The target is a bacterial cupin.

Target sequence: MEQPTIKHISTQKPEALAALIEPKPNQVVSMALSNSDHIYMTLFSFADGEMVSEEEYTGTTMYYLLEGETKITRQGREHRLKAGDVLAVPAQELHAVGGLAAFKMLQITITE

Starting antibody Fv, with VH and VL each numbered sequentially: VH: QITLKESGPTLVKPTQTLTLTCTFSGFPSDFDALAASWIRQPPGKALEWLASIAFMDRKAYNPSLKSRLTVTKDTSKNQVVLTMTNMDPVDTATYYCARIEFLILDYWGQGTLVTVSS VL: DIQMTQSPSSLSTSVGDRVTITCRASQDILNLLAWYQQKPGKAPKLLIYDASKLQSGVASRFSGSGSGTDFTFTISSLQPEDVATYFCQQYRNRTRTFGQGTKLEIK

In silico complex, binder last:
């Protein structure tokens, strides 16, 4: 079994995770941080008002907000997140992310 | 204003493959992040969801039709494309595309009637 | 599949009167229900989402209520332009299903 490969993160000096991704106007920018069959880590930057309106993953997904504010809509409820907040979404559950101000977040999906 | 327009053939022979295109215009958002659905309505009957496509090409299909359906997104043309194989007269319907926003179908195209007959 | 059952199938009501349409889900869908209006030859138009929230630009005479399995759509005072077929639709899961529709006419 191969070890997971971490991409784009320095082995030489510490750095702010949010600094690795640059926002682009009117876009959702993504950067894959892992190369693994079981652990998917993605860094996101959402421009103001941007959203992903229907998400569902085969693994449990954690969202960790790095900058700004956002919302995650699941099970008929809105969950507001600010920097430092986390929210988990079970495998195979529909949800939506964004639609407020610009933000940056880390997504981790773990499949077993 | 965001608009959706379906295009494709209006008459298809049994066993042929139907290809329909939904063209989006007038939206300020990242098309790559856009989610959309295809829905059909046989004359005088209920709406039936066919397929959805979302961010990063994630797809879902109606389980009863899954083997016949393919949905794709062309971000360079702002288009979502539905392909349905092995058409039959019972597939005669108006076919709609609709945008998904927060899980809800909020904007619909005008629809295109597809008749399947010899 | 989650089955959606609407009643009545058709309804004839006088201008100015209250209209009530019900929708029942075969299993719990929380508040994940939308109501659409469809005029002949036109695409559906979203009126109500999350069971009770009014879509932007929709007249305030339209309302919705309910949760779980039983849902109600109301037009508080019927107007001539409200003649249409009305559908409910669940989105608890990605296999979206629709009610069979209620045809509304002026008496």
């Amino acid at each position: 079994m191969e070890q997971p490969t971490i991409k784009h993160i320095s082995t030489q000096k510490p750095e702010a995770l949010a600094a690795l991704i640059e926002p682009k106007p009117n876009q959702v920018v993504s950067m894959a941080l892992s190369n693994s069959d079981h652990i998917y880590m993605t860094l996101f930057s959402f421009a103001d008002g941007e959203m992903v309106s229907e998400e569902e993953y085969t693994g449990t997904t954690m969202y960790y907000l790095l900058e700004g504010e956002t919302k995650i809509t699941r099970q008929g409820r809105e969950h507001r997140l600010k920097a430092g907040d986390v929210l988990a979404v079970p495998a195979q559950e529909l949800h939506a992310v964004g639609g407020l101000a610009a933000f940056k977040m880390l997504q981790i999906t773990i499949t077993e | 204003q965001i608009t959706l327009k379906e295009s494709g053939p209006t008459l298809v022979k049994p066993t042929q493959t139907l290809t329909l295109t939904c063209t989006f215009s007038g939206f300020p958002s990242d098309f790559d992040a856009l989610a959309a659905s295809w829905i059909r309505q046989p004359p005088g009957k209920a709406l039936e969801w066919l397929a959805s496509i979302a961010f990063m090409d994630r797809k879902a299909y109606n389980p009863s039709l899954k083997s016949r359906l393919t949905v794709t997104k062309d971000t360079s043309k702002n288009q979502v494309v539905l392909t349905m194989t092995n058409m039959d007269p019972v597939d005669t319907a108006t076919y709609y595309c609709a945008r998904i926003e927060f899980l809800i179908l909020d904007y619909w195209g005008q629809g295109t009637l597809v008749t399947v007959s010899s | 599949d989650i089955q959606m059952t609407q009643s009545p199938s058709s309804l004839s009501t006088s201008v100015g009167d209250r209209v009530t349409i019900t929708c029942r889900a075969s299993q719990d869908i929380l508040n994940l229900l939308a109501w659409y209006q469809q005029k002949p030859g036109k695409a559906p138009k979203l009126l109500i989402y999350d069971a009770s929230k009014l879509q932007s630009g929709v007249a305030s005479r339209f309302s919705g209520s309910g949760s779980g399995t039983d849902f109600t759509f109301t037009i508080s005072s019927l107007q001539p332009e409200d003649v249409a077929t009305y559908f409910c639709q669940q989105y608890r899961n990605r296999t979206r299903t629709f009610g069979q529709g209620t045809k509304l006419e002026i008496k």

Every structure and outcome here reflects how a prediction model sees the interface, and none comes from an experiment.

VH R58Y, in CDR-H2, is predicted to impair binding severely relative to the starting design. The arginine forms a salt bridge with target E55 and rests against target Y57. With tyrosine, the model cannot place the antibody reliably, plausibly because a rigid, neutral ring cannot replace the charge pair.

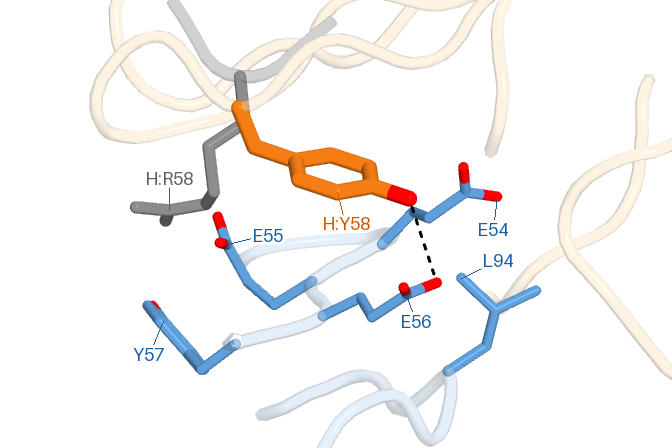
VH R58Y is shown near target E54, E55, E56 and Y57, with the old side chain gray, the new one orange and target residues blue. Dashes in these pictures mark polar contacts in a single prediction; some don't hold up in repeat predictions, and the text doesn't count them.

VL L30T, in CDR-L1, leaves predicted binding about the same. Leucine lies against target Q75, whereas threonine keeps no consistent contact, and VH F102 also loses touch with target G98. Neither contact seems essential. The starting design remains the running best.

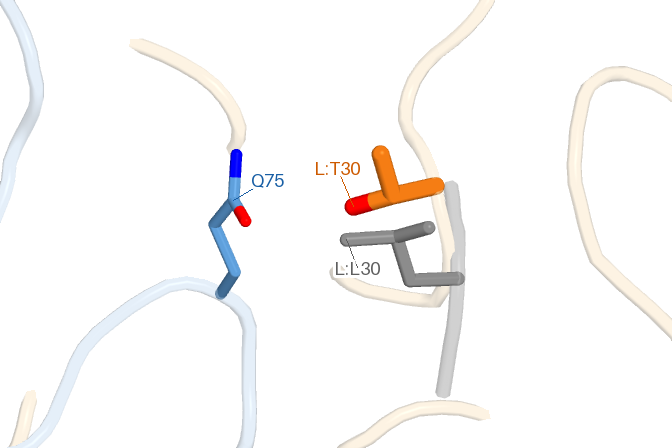
VL L30T is shown beside target Q75.

The CDR-L3 mutant VL R94W underperforms badly in silico. Arginine pairs with target E56 and packs against target L94, but the tryptophan version has no dependable binding mode. Added hydrophobic surface apparently cannot stand in for the salt bridge.

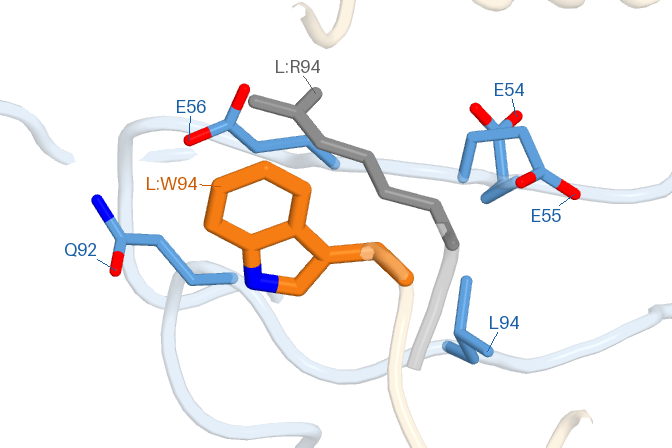
VL R94W is shown with target E54, E55, E56 and L94.

VH S52D, in CDR-H2, is also predicted to impair binding greatly. Serine only grazes target E54, and the mutant cannot be docked with confidence. A likely cause is repulsion between the new carboxylate and that glutamate.

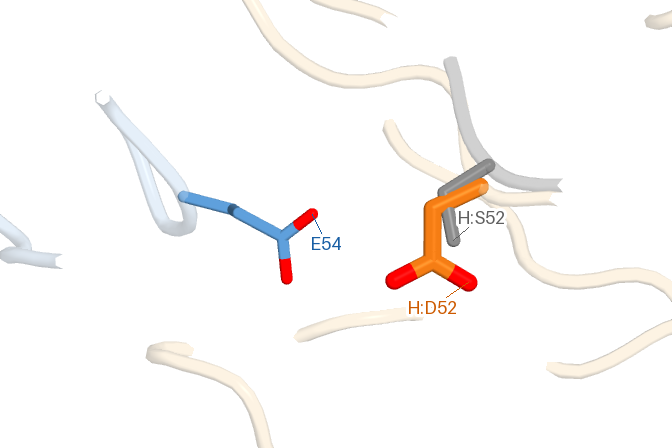
VH S52D is laid onto the earlier design's pose, beside target E54.

In CDR-H1, VH D30W underperforms by a wide margin in silico. Aspartate packs against target Q27 and hydrogen-bonds to the backbone of target V28, while its own backbone bonds to target E50. The mutant's placement is uncertain, suggesting that a bulky indole does not suit this polar network.

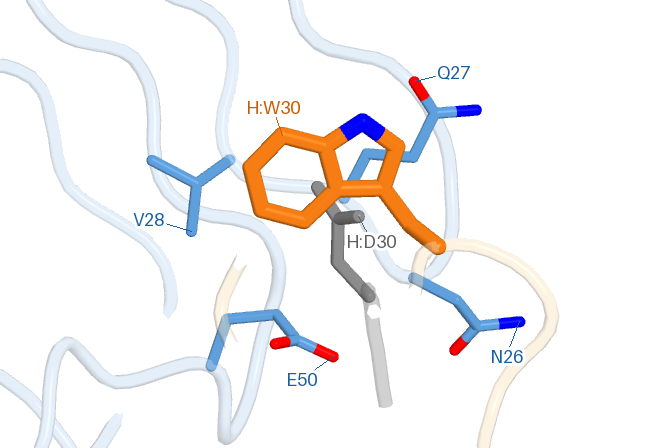
VH D30W is shown among target N26, Q27, V28 and E50.

VH L103F, in CDR-H3, is predicted to improve binding greatly. Leucine contacts target E54, L94 and H95 and shares a backbone hydrogen bond with target S53. Phenylalanine keeps target L94 and H95 and reaches target T73 and A96, giving up the other contacts in this model. VH I100 also loses its hold on target S53, and VH F102 on target G98. The broader ring probably fills this patch well enough to outweigh those losses. This mutant becomes the running best.

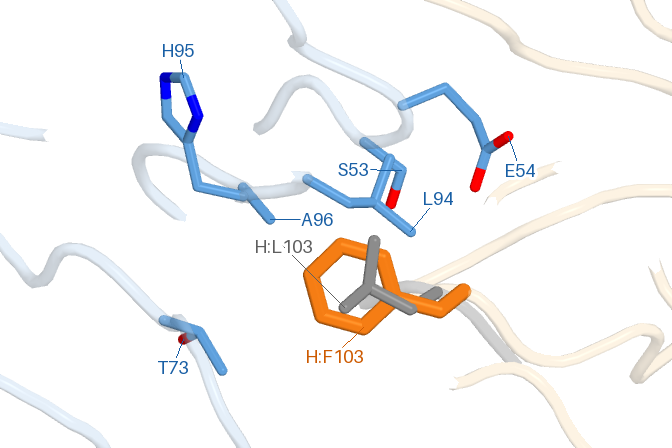
VH L103F is shown with target S53, E54, T73, L94, H95 and A96.

Adding VH P28S, in CDR-H1, makes little difference in silico, and the change is not kept. Proline brushes target N26, and serine brushes both target N26 and E50, as might be expected of a tolerant position on the rim.

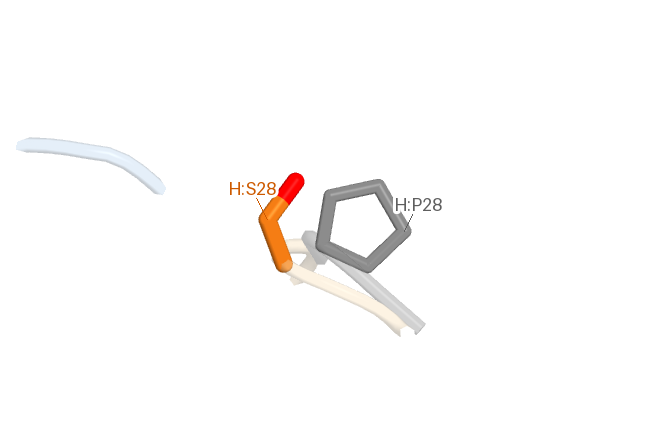
VH P28S is shown with no target residue close enough to draw.

VL R94L greatly underperforms the running best in silico. Leucine cannot make the arginine's salt bridge to target E56, and no trustworthy arrangement of the complex emerges. Since aromatic and aliphatic replacements both fare poorly, the positive charge is probably what matters.

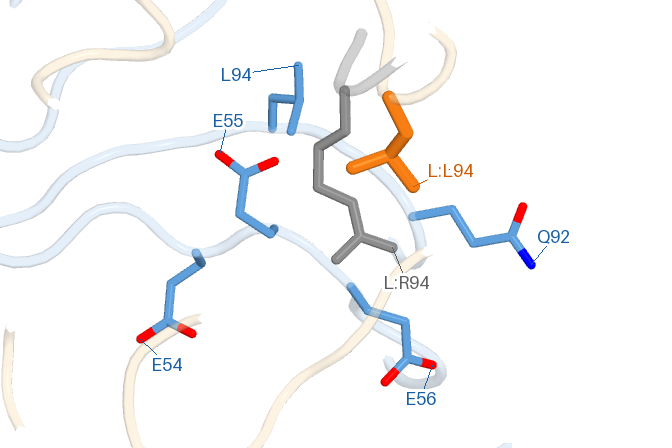
VL R94L is shown near target E54, E55, E56 and L94.

With VH S29N, in CDR-H1, predicted binding is essentially unchanged. Serine skims target N26 and E50, while the longer asparagine settles against that glutamate. The closer contact brings no evident benefit, so serine stays.

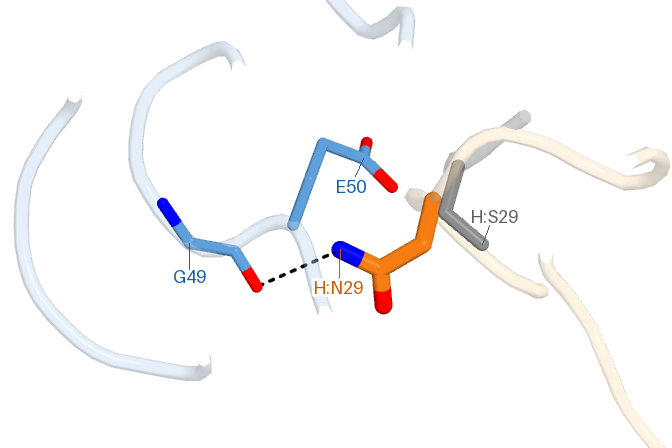
VH S29N is shown beside target G49 and E50.

VH I100Y, in CDR-H3, is predicted to impair binding. Both side chains lie against target E54, and VH F102 even gains a contact with target T73. The contacts do not explain the decline.

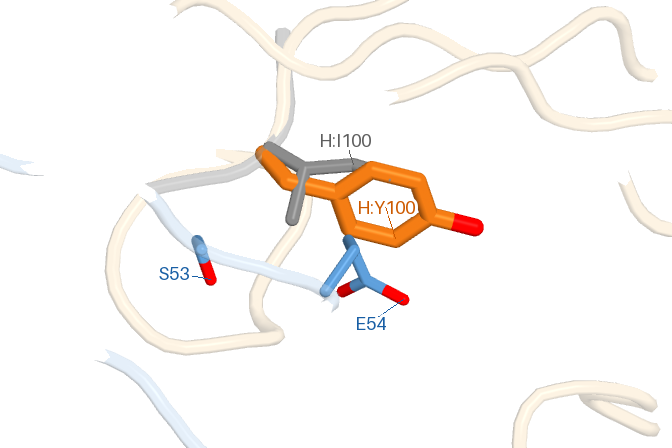
VH I100Y is shown next to target S53 and E54.

The mutant VH D30N underperforms in silico. Asparagine preserves the packing against target Q27 but loses the hydrogen bonds to target E50 and the target V28 backbone. It does less harm than tryptophan, yet matching the size of aspartate seems insufficient. The carboxylate, a stronger hydrogen-bond acceptor than an amide, may hold this loop in position.

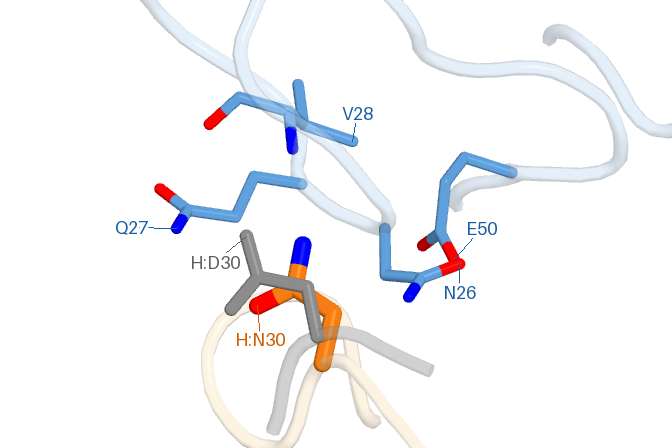
VH D30N is shown with target N26, Q27, V28 and E50.

VH F102Y, in CDR-H3, performs on a par with the running best in silico. Either ring packs against target M51, K71 and A96, with a backbone hydrogen bond to target S53. Tyrosine adds contact with target T73 and hydrogen bonds to target K71 and the target G98 backbone. Those bonds may merely repay the cost of stripping water from the hydroxyl. Phenylalanine is retained.

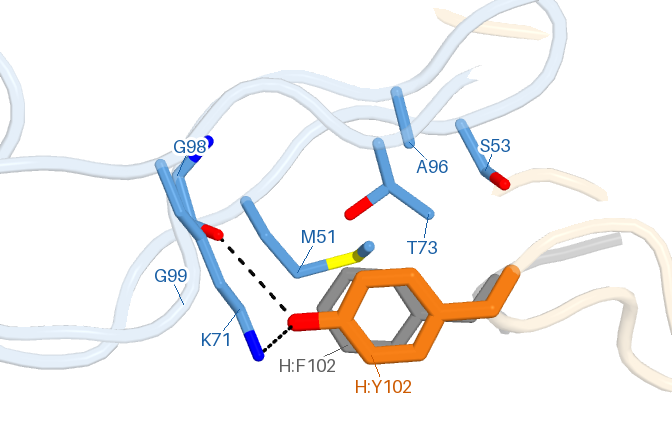
VH F102Y is shown among target M51, S53, K71, T73, A96 and G98.

VL R96S, in CDR-L3, is predicted to impair binding sharply. Arginine forms a salt bridge with target E54, whereas serine makes no lasting contact. VH F102 also loses its backbone bond to target S53, though it gains contact with target T73. Serine presumably has neither the reach nor the charge to partner the glutamate.

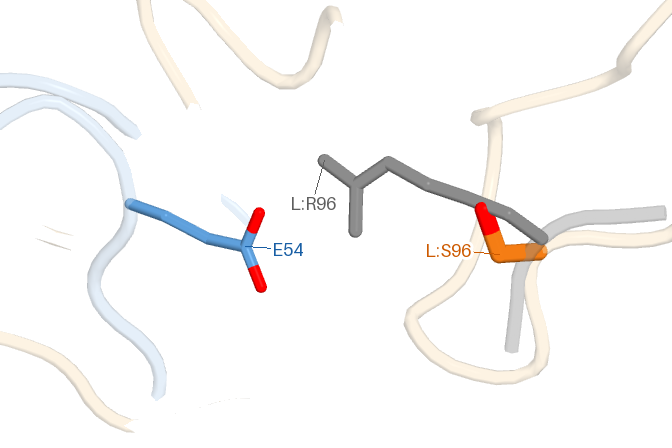
VL R96S is shown beside target E54.

VH R58Q underperforms in silico. Glutamine still packs against target Y57 and hydrogen-bonds to target E55 and the target E56 backbone, and VH F55 gains contact with target E55. However, the arginine's salt bridge and its hydrogen bond to target Y57 are gone. The loss is milder than with tyrosine, suggesting that a flexible polar side chain recovers part of what arginine provides.

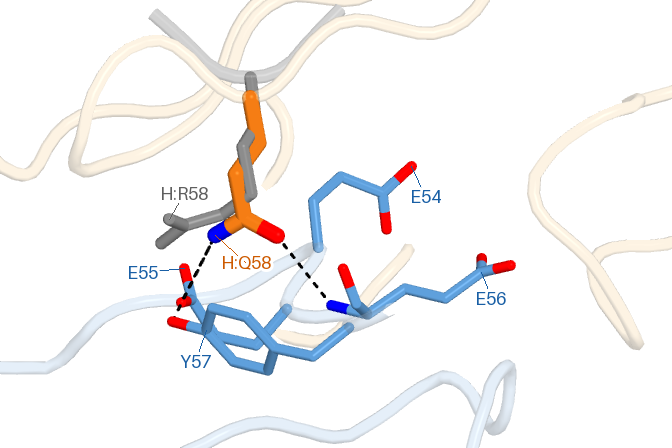
VH R58Q is shown with target E54, E55, E56 and Y57.

VH M56K, in CDR-H2, outperforms the running best in silico. Methionine makes only glancing contact with target S30, while lysine hydrogen-bonds to it. An amino group likely suits that serine better than a nonpolar thioether does. The change is carried forward alongside VH L103F.

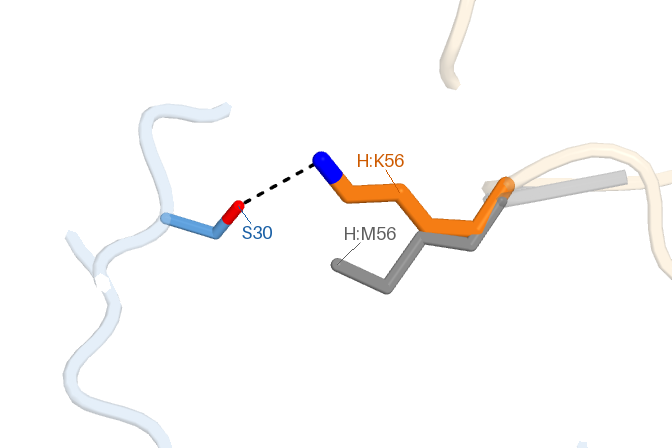
VH M56K is shown next to target S30.

VH I104L, in CDR-H3, is predicted to impair binding. Neither isomer engages the target consistently, but neighboring VH F103 loses the backbone hydrogen bond to target S53 that it makes in the running best. The effect may be indirect, with the β-branched isoleucine helping to shape the loop.

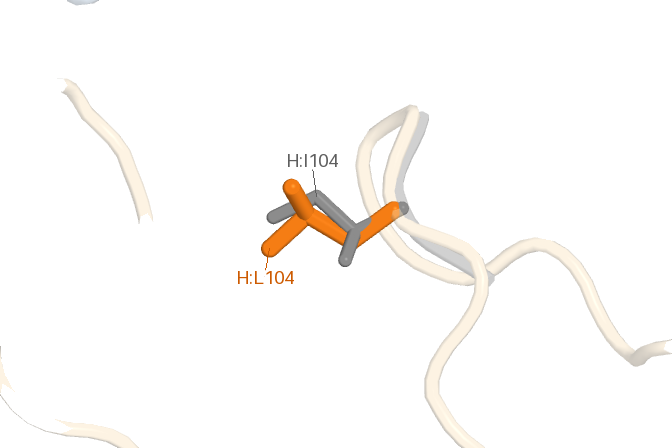
VH I104L is shown with no target residue within drawing distance.

The best design overall combines VH L103F and VH M56K. It far outperforms the starting design in silico, and its interface is predicted with confidence.

Final sequence: VH: QITLKESGPTLVKPTQTLTLTCTFSGFPSDFDALAASWIRQPPGKALEWLASIAFKDRKAYNPSLKSRLTVTKDTSKNQVVLTMTNMDPVDTATYYCARIEFFILDYWGQGTLVTVSS VL: DIQMTQSPSSLSTSVGDRVTITCRASQDILNLLAWYQQKPGKAPKLLIYDASKLQSGVASRFSGSGSGTDFTFTISSLQPEDVATYFCQQYRNRTRTFGQGTKLEIK

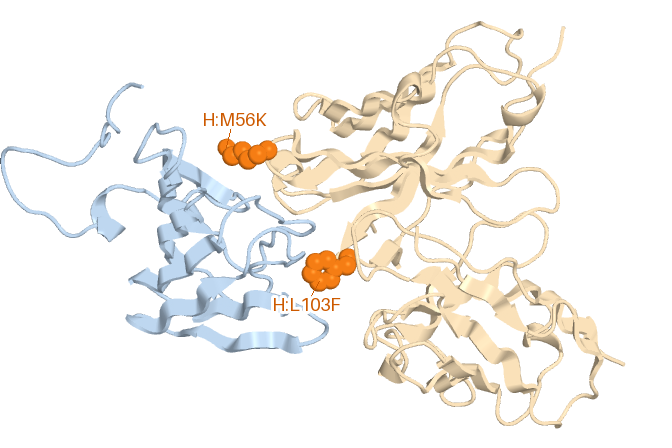
The whole final complex is shown with the target pale blue, the binder pale orange and the side chains from VH M56K and VH L103F as orange spheres.

Against this target, the predictions favor positive charge facing the acidic run of residues: VL R96 for target E54, VH R58 for target E55 and VL R94 for target E56. They also favor aromatic rings in CDR-H3, with phenylalanine at VH 103 against target T73, L94, H95 and A96, and either phenylalanine or tyrosine at VH 102 against target M51 and K71. Aspartate at VH 30 and lysine at VH 56 supply the preferred hydrogen bonds to the target V28 backbone and target S30, respectively. VH F55 covers target V28, F44 and V52, although no mutant tests its importance.

The predictions disfavor neutral replacements for those arginines, an acid at VH 52 beside target E54, and an amide or large ring at VH 30. Isoleucine is preferred to tyrosine at VH 100 and to leucine at VH 104, even though the latter position has no regular contact with the target. VH 28, VH 29 and VL 30 tolerate the changes tried but offer no predicted gain from them.